# Side-chain swaps in an antibody against a Bacteroidales helicase-associated domain-containing protein

The starting design is an antibody Fv set against a mostly helical face of a helicase-associated domain-containing protein from Bacteroidales. All structures and binding effects here are model predictions, and experiments might show otherwise.

Target: MTQDEKWMLKYNEVVVFIETNHRNPSRHRLEEHDMLNWVKANRKVMNAGKMRPERVEAFGRLMALMEEYKRKNQYE

Starting design: VH: EVQLVQSGAEVKKPGESLKISCKGSGYTFSHYNIAWVRQMPGKGLEWMGMILPGVGFIRYSPSFQGQVTISADKSITTAYLQWSSLKASDTAMYYCARLGDGGGPALQYWGQGTLVTVSS VL: DIVMTQTPLSSPVTLGQPASISCRSSQSLVSSDGNSYLSWLQQRPGQPPRLLIYKASNRASGVPDRFSGSGAGTDFTLKISRVEAEDVGVYYCMQSYELPWTFGGGTKVEIK

The two are predicted to dock like this:
Amino acid sequence: MTQDEKWMLKYNEVVVFIETNHRNPSRHRLEEHDMLNWVKANRKVMNAGKMRPERVEAFGRLMALMEEYKRKNQYE
Amino acid sequence: EVQLVQSGAEVKKPGESLKISCKGSGYTFSHYNIAWVRQMPGKGLEWMGMILPGVGFIRYSPSFQGQVTISADKSITTAYLQWSSLKASDTAMYYCARLGDGGGPALQYWGQGTLVTVSS
Amino acid sequence: DIVMTQTPLSSPVTLGQPASISCRSSQSLVSSDGNSYLSWLQQRPGQPPRLLIYKASNRASGVPDRFSGSGAGTDFTLKISRVEAEDVGVYYCMQSYELPWTFGGGTKVEIK
């Protein structure tokens, strides 16, 4: 499996998780830490302006989606 | 349909402040980067920077870092470009543009432009 | 910063004849996915830019098939197979491989 395929699989895993569960992955659930760590690593790359161009649009939308659910979940 | 509608033309004097706007509609505003592009009279295009409104993530071209402020207001789906003190050399057409859906950073949707004239 | 060099600066063309515009980047625009992150824009007189081509060879929605992009790495070409009156304007290449994004100096296409 190529690095691009691995990245897209993890991206899709995180998106599907959020849309299916109507919440972000929780730092309080060990099985969800892998998704959170993946997001954190990619956010650092994006913030440094070094994200590969093919990922910029997808990851940006994921970040916006996660921000939306962060606001929703603060009352649950 | 995706639309970007910019504020009207501005005539200013050096030293004045200015904030121009770009209102997005027909899409989820918070999910897409909005870029600002300058075109000086009779010249080519220059990427000034961009913002991802859903996160507030802003990147500036080094040529424009510290010269302008890019911002957005998600509640009215509007991006802004702002100067604290205009110079005559800021006379230009300013475009906003949204990145496309197609899996590469490409400036797919464009506003109509805002002409800014700065003269004594 | 990646420097984008366009040639020619001006391309006067007889109606119905082909036009060819070259763009060269100071470094490779190929990412690990194998795509070259080069776009072509058209700016008609008095209008905002319009996306024609992305990732070197993909036509944007609504762009006529007389426009085609080719090339990879550092050398890219935009071709108009049969120039029409509405094709008059300035054409820009743009790299989106790395920040800051940069444009070529433009090529003016005009009818002679």

H: and L: mark heavy- and light-chain residues, target residues have no prefix, and numbering is sequential along each chain.

The CDR-H3 backbone hydrogen-bonds to Glu57. On one side, CDR-H1 bonds to Glu68 while CDR-H2 lies against Met46, Asn47, Gly60 and Met63. On the other, the light chain covers Pro53 and bonds to Asp4, Arg52 and Glu54. Each mutant is built on and compared with the current lead, initially this design, and its swaps are kept only if predicted binding improves.

## 1. H:Gly100 to Arg and L:Ser31 to Tyr

This mutant is predicted to bind much more weakly. In the lead, the H:Gly100 backbone bonds to Glu57, while L:Ser31 touches Pro53 and bonds to Glu54. Larger side chains may crowd these sites, but the mutant has no reliable pose to confirm it.

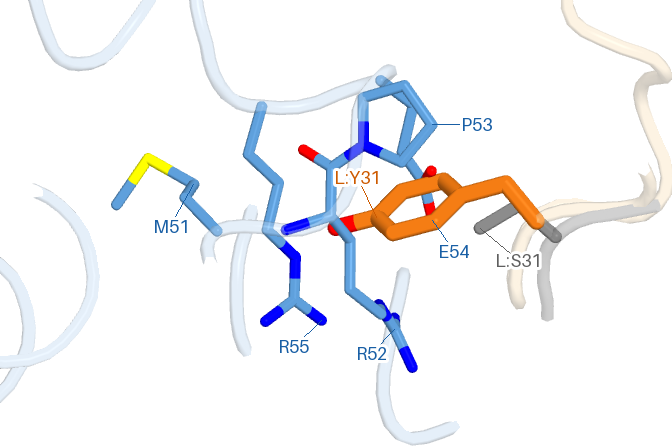
L:Ser31 (gray) to Tyr (orange), overlaid on the lead's pose, with target residues including Pro53 and Glu54 in blue. In every panel, a dashed line is a polar contact in that particular model; the description keeps to bonds found in a majority of the models.

## 2. H:Gly54 to Leu

Predicted binding falls sharply. The glycine only grazes Ala64 and Glu67, and the leucine's placement is uncertain. CDR-H2 may need glycine's small size or backbone freedom here.

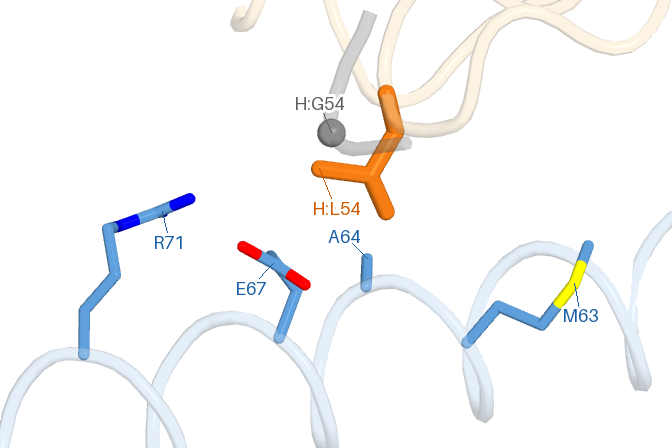
H:Gly54 to Leu, with Met63, Ala64, Glu67 and Arg71.

## 3. H:Val55 to Phe and L:Tyr97 to Thr

With both swaps, the antibody is predicted to bind more weakly. The valine rests on Met63 and the tyrosine on Pro53. The new contacts are unresolved, so added bulk at one site and lost surface at the other are both possible causes.

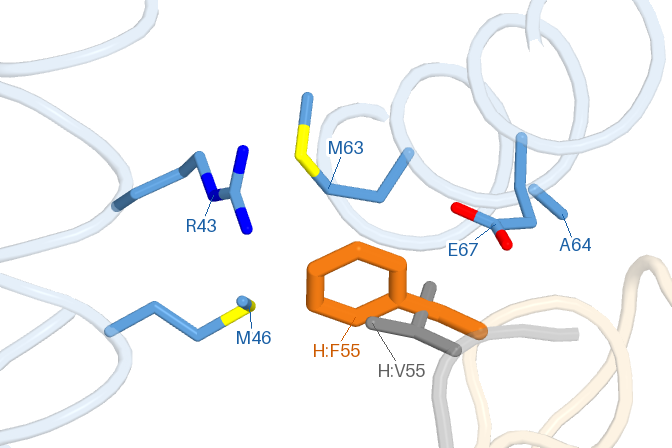
H:Val55 to Phe, with Met46, Met63 and Glu67.

## 4. L:Tyr37 to Arg

The arginine mutant is predicted to bind far more weakly. The tyrosine lies against Pro53 and Glu54, whereas the mutant cannot be placed reliably. A positive charge near Glu54 apparently does not replace the ring's packing.

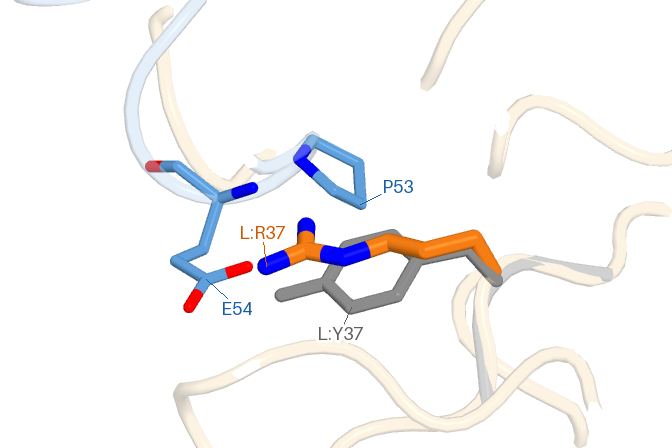
L:Tyr37 to Arg, overlaid on the lead's pose beside Pro53 and Glu54.

## 5. H:Pro105 to Asp and L:Ser31 to Val

Much weaker binding is predicted, with no dependable structure. Aspartate would bring a negative charge near Glu57, where proline meets Pro53 and Val56. Valine lacks serine's hydroxyl for bonding to Glu54. Either change could be responsible.

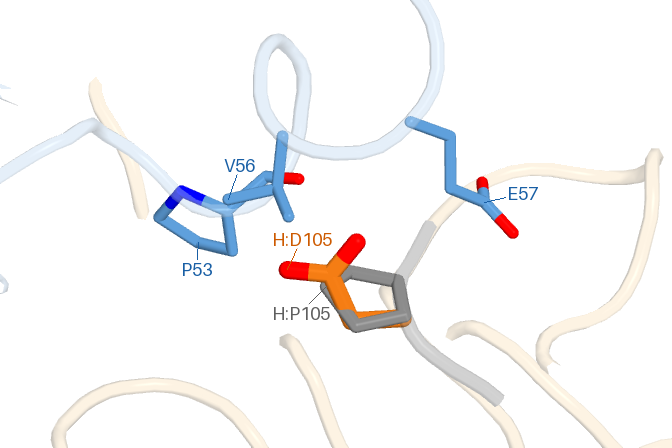
H:Pro105 to Asp, overlaid on the lead's pose beside Pro53, Val56 and Glu57.

## 6. H:Gly102 to Asn and H:Pro105 to Ala

This CDR-H3 mutant is predicted to bind far more weakly. The glycine skims Glu57, and the proline contacts Pro53 and Val56. Replacing both may reshape the loop, although its new arrangement is uncertain.

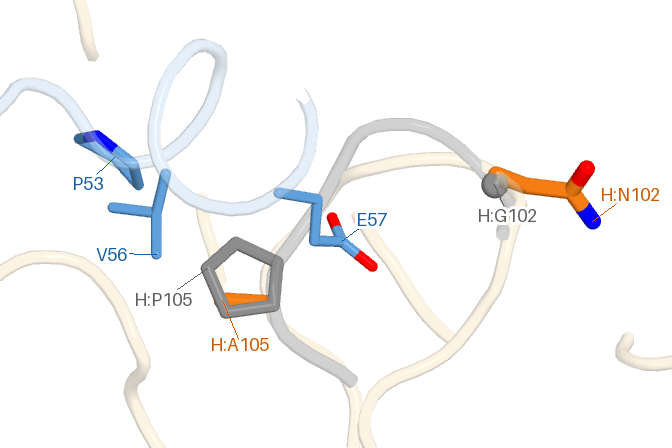
H:Gly102 to Asn and H:Pro105 to Ala, with Pro53, Val56 and Glu57.

## 7. H:Ser30 to Thr and L:Asp33 to Met

Together these swaps greatly weaken predicted binding. H:Ser30 bonds to Glu68, and L:Asp33 bonds to Asp4 through its backbone while sitting against the like-charged Glu54. Removing that repulsion looks helpful, and without a trustworthy pose the loss goes unexplained.

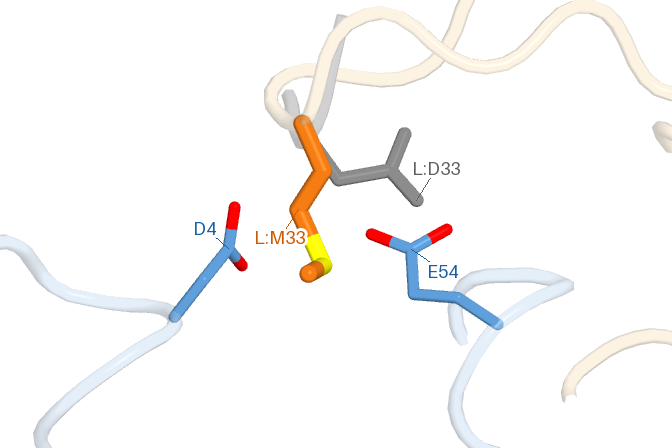
L:Asp33 to Met, with Asp4 and Glu54.

## 8. H:Thr28 to Arg and H:Pro105 to Ala

This mutant is predicted to bind much more tightly and becomes the current lead. Where threonine hardly reaches Glu68, arginine forms a salt bridge. Alanine gives up proline's packing on Pro53 and Val56 but has the backbone NH that proline lacks, and it bonds to Glu57. The H:Gly102 backbone also gains a bond to Glu57, and H:His31 now meets Leu65.

Neither swap can take sole credit. The same alanine appears in mutant 6, so it does not guarantee a gain.

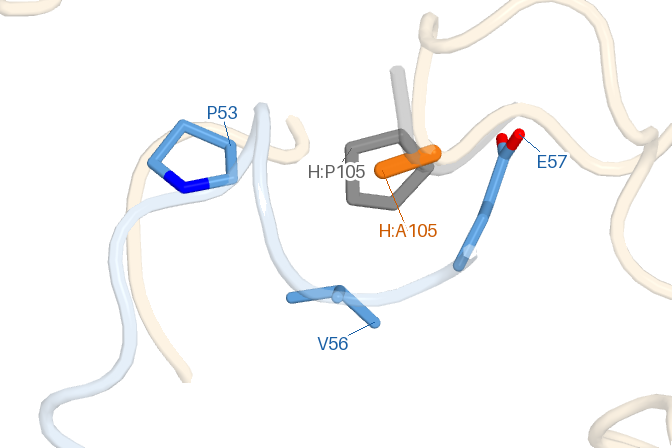
H:Pro105 to Ala, with Pro53, Val56 and Glu57.

## 9. H:Asp101 to Phe and L:Ser32 to Asn

Binding is predicted to be far weaker than in the new lead. The aspartate only brushes Glu57 and Arg61, while the serine bonds to Asp4 and Glu54. No clear pose emerges, but the swaps may disturb CDR-H3's shape or the serine's bonds.

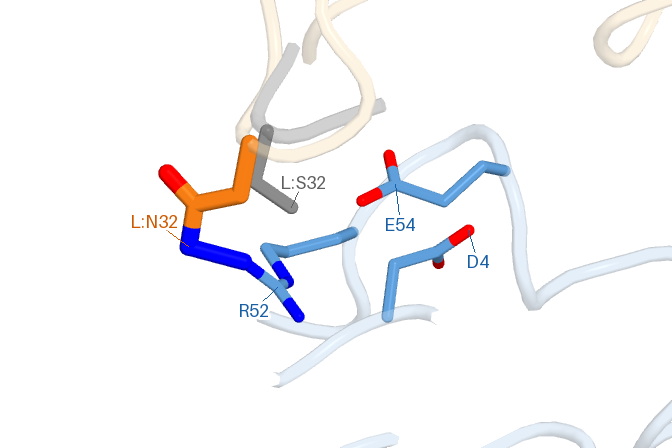
L:Ser32 to Asn, with Asp4, Arg52 and Glu54.

## 10. H:Asn33 to Trp and L:Ser31 to Trp

The double tryptophan mutant is predicted to bind much more weakly. H:Trp33 reaches Met46 and Val56, where asparagine scarcely touches Val56. L:Trp31 lies against Arg52 and Pro53 but forfeits serine's bond to Glu54.

L:Ser32 also loses its bonds to Asp4 and Glu54, and H:Gly104 its bond to Glu57. These losses seem to outweigh the added packing and a new bond from H:Arg59 to the Met46 backbone.

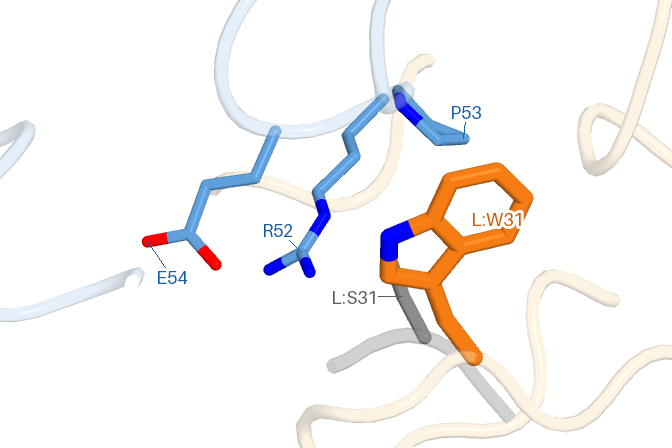
L:Ser31 to Trp, with Arg52, Pro53 and Glu54.

## 11. H:Gly100 to Leu

Leucine brings a large drop in predicted binding and leaves the pose undetermined. In the current lead, this glycine has only marginal contact with Glu57. As mutant 1 also suggests, the loop may have no room for a large side chain here.

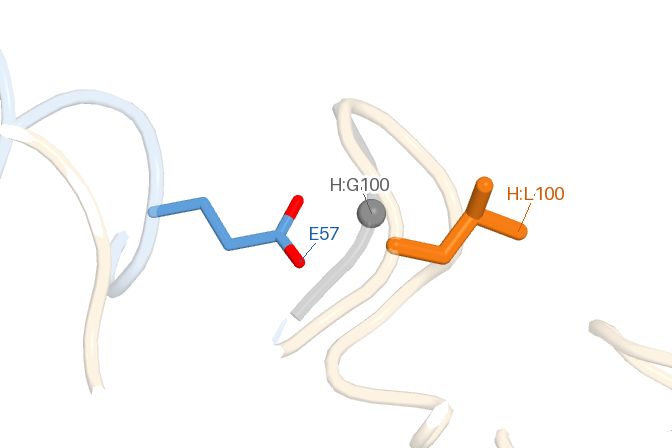
H:Gly100 to Leu, with Glu57.

## 12. H:Asn33 to Phe

With this single swap, the antibody is predicted to bind more tightly, and it becomes the current lead. A polar side chain at the edge of Val56 gives way to a ring against both Met46 and Val56, and H:Arg59 gains a bond to the Asn47 backbone. Covering this hydrophobic patch probably explains the gain. Tryptophan reaches the same patch in mutant 10, where its greater size or the accompanying swap may cancel the benefit.

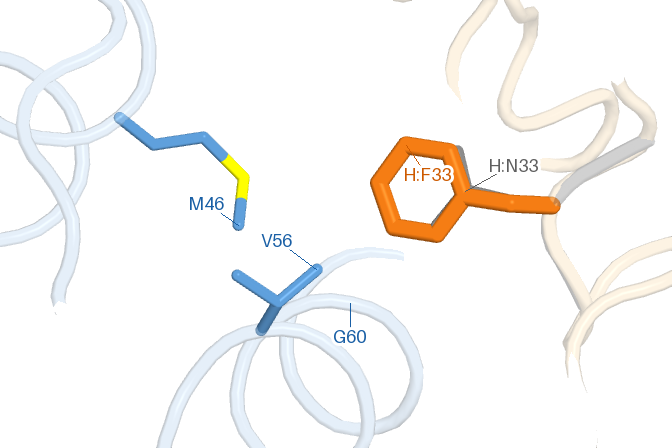
H:Asn33 to Phe, with Met46, Val56 and Gly60.

## 13. L:Tyr37 to Asn

This mutant is predicted to bind far more weakly. Asparagine keeps contact with Pro53 but not Glu54, and H:Gly104 loses its bond to Glu57, although H:His31 gains contact with Arg61. Together with mutant 4, this suggests a need for tyrosine's broad ring.

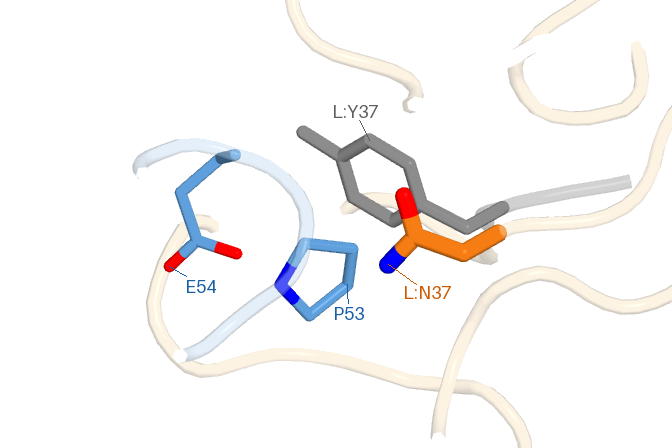
L:Tyr37 to Asn, with Pro53 and Glu54.

## 14. H:Val55 to Ile and L:Asp33 to Asn

Weaker binding is predicted for this pair. Isoleucine keeps Met63 and adds Glu67, while asparagine preserves aspartate's contacts without its repulsion from Glu54. However, L:Ser31 loses its packing on Pro53 and L:Ser32 its bond to Glu54, which may cost more than the swaps offer.

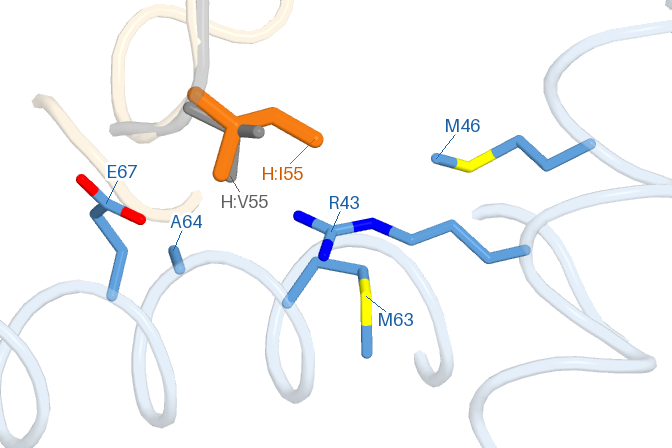
H:Val55 to Ile, with Met46, Met63 and Glu67.

## 15. H:Phe33 to Tyr and H:Leu52 to Lys

The mutant is predicted to bind much more weakly and has no well-defined pose. In the lead, phenylalanine covers Met46 and Val56, and leucine sits over Gly60. A hydroxyl or a charge may be costly to bury on this nonpolar surface.

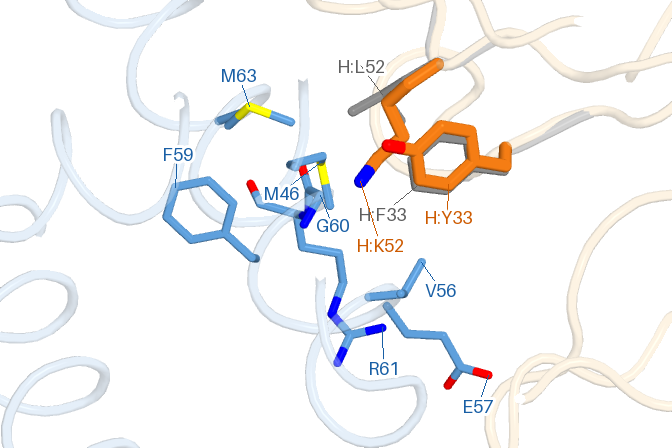
H:Phe33 to Tyr and H:Leu52 to Lys, overlaid on the lead's pose beside Met46, Val56 and Gly60.

## 16. L:Ser31 to Phe and L:Leu99 to Ile

Predicted binding is far weaker. Phenylalanine meets Arg52 and Pro53 but cannot make serine's bond to Glu54, and isoleucine loses leucine's faint contact with Gly49. H:Ala105 gains packing on Pro53, yet the bonds from H:Gly102 and H:Gly104 to Glu57 and from L:Ser32 to Glu54 disappear. The resemblance to mutant 10 suggests that bulk at L:31 disrupts nearby hydrogen bonds.

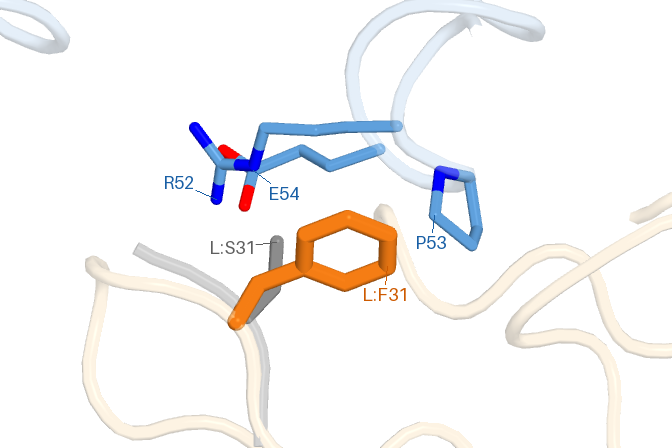
L:Ser31 to Phe, with Arg52, Pro53 and Glu54.

## The final design and what the target favors

Mutant 12 is the best overall. It carries H:Thr28 to Arg, H:Asn33 to Phe and H:Pro105 to Ala, and is predicted, with a confidently modelled interface, to bind much more tightly than the start.

Final design: VH: EVQLVQSGAEVKKPGESLKISCKGSGYRFSHYFIAWVRQMPGKGLEWMGMILPGVGFIRYSPSFQGQVTISADKSITTAYLQWSSLKASDTAMYYCARLGDGGGAALQYWGQGTLVTVSS VL: DIVMTQTPLSSPVTLGQPASISCRSSQSLVSSDGNSYLSWLQQRPGQPPRLLIYKASNRASGVPDRFSGSGAGTDFTLKISRVEAEDVGVYYCMQSYELPWTFGGGTKVEIK

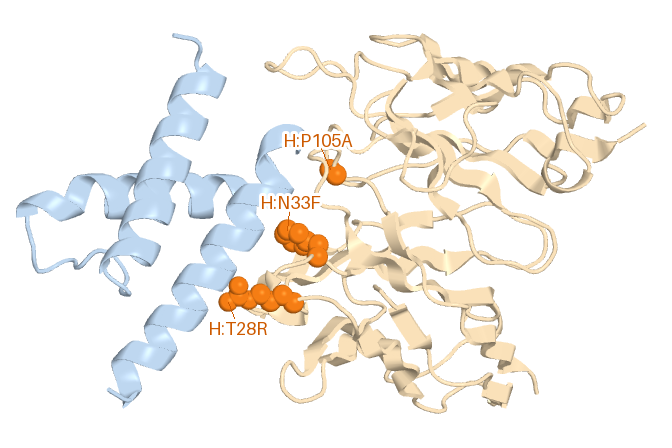
The final complex, with the target pale blue, the binder pale orange and side chains that differ from the start as orange spheres.

The predictions favor a binder that satisfies three target glutamates. Glu57 takes backbone hydrogen bonds from small residues, H:Gly102 through H:Ala105. Glu68 pairs with a positive charge at H:28, supported by H:Ser30 and H:His31. Glu54 suits the small hydroxyl side chains of L:Ser31 and L:Ser32.

The nonpolar surfaces favor phenylalanine at H:33 over Met46 and Val56, hydrophobic residues at H:52, H:55 and H:57, and tyrosines at L:37 and L:97 against Pro53.

Single swaps argue against bulk at H:Gly54 and H:Gly100 and against losing the L:Tyr37 ring. Paired swaps argue less directly against enlarging L:Ser31 or placing charge at H:52 or H:105. Overall, added packing is favored where it leaves the hydrogen bonds to Glu54 and Glu57 intact.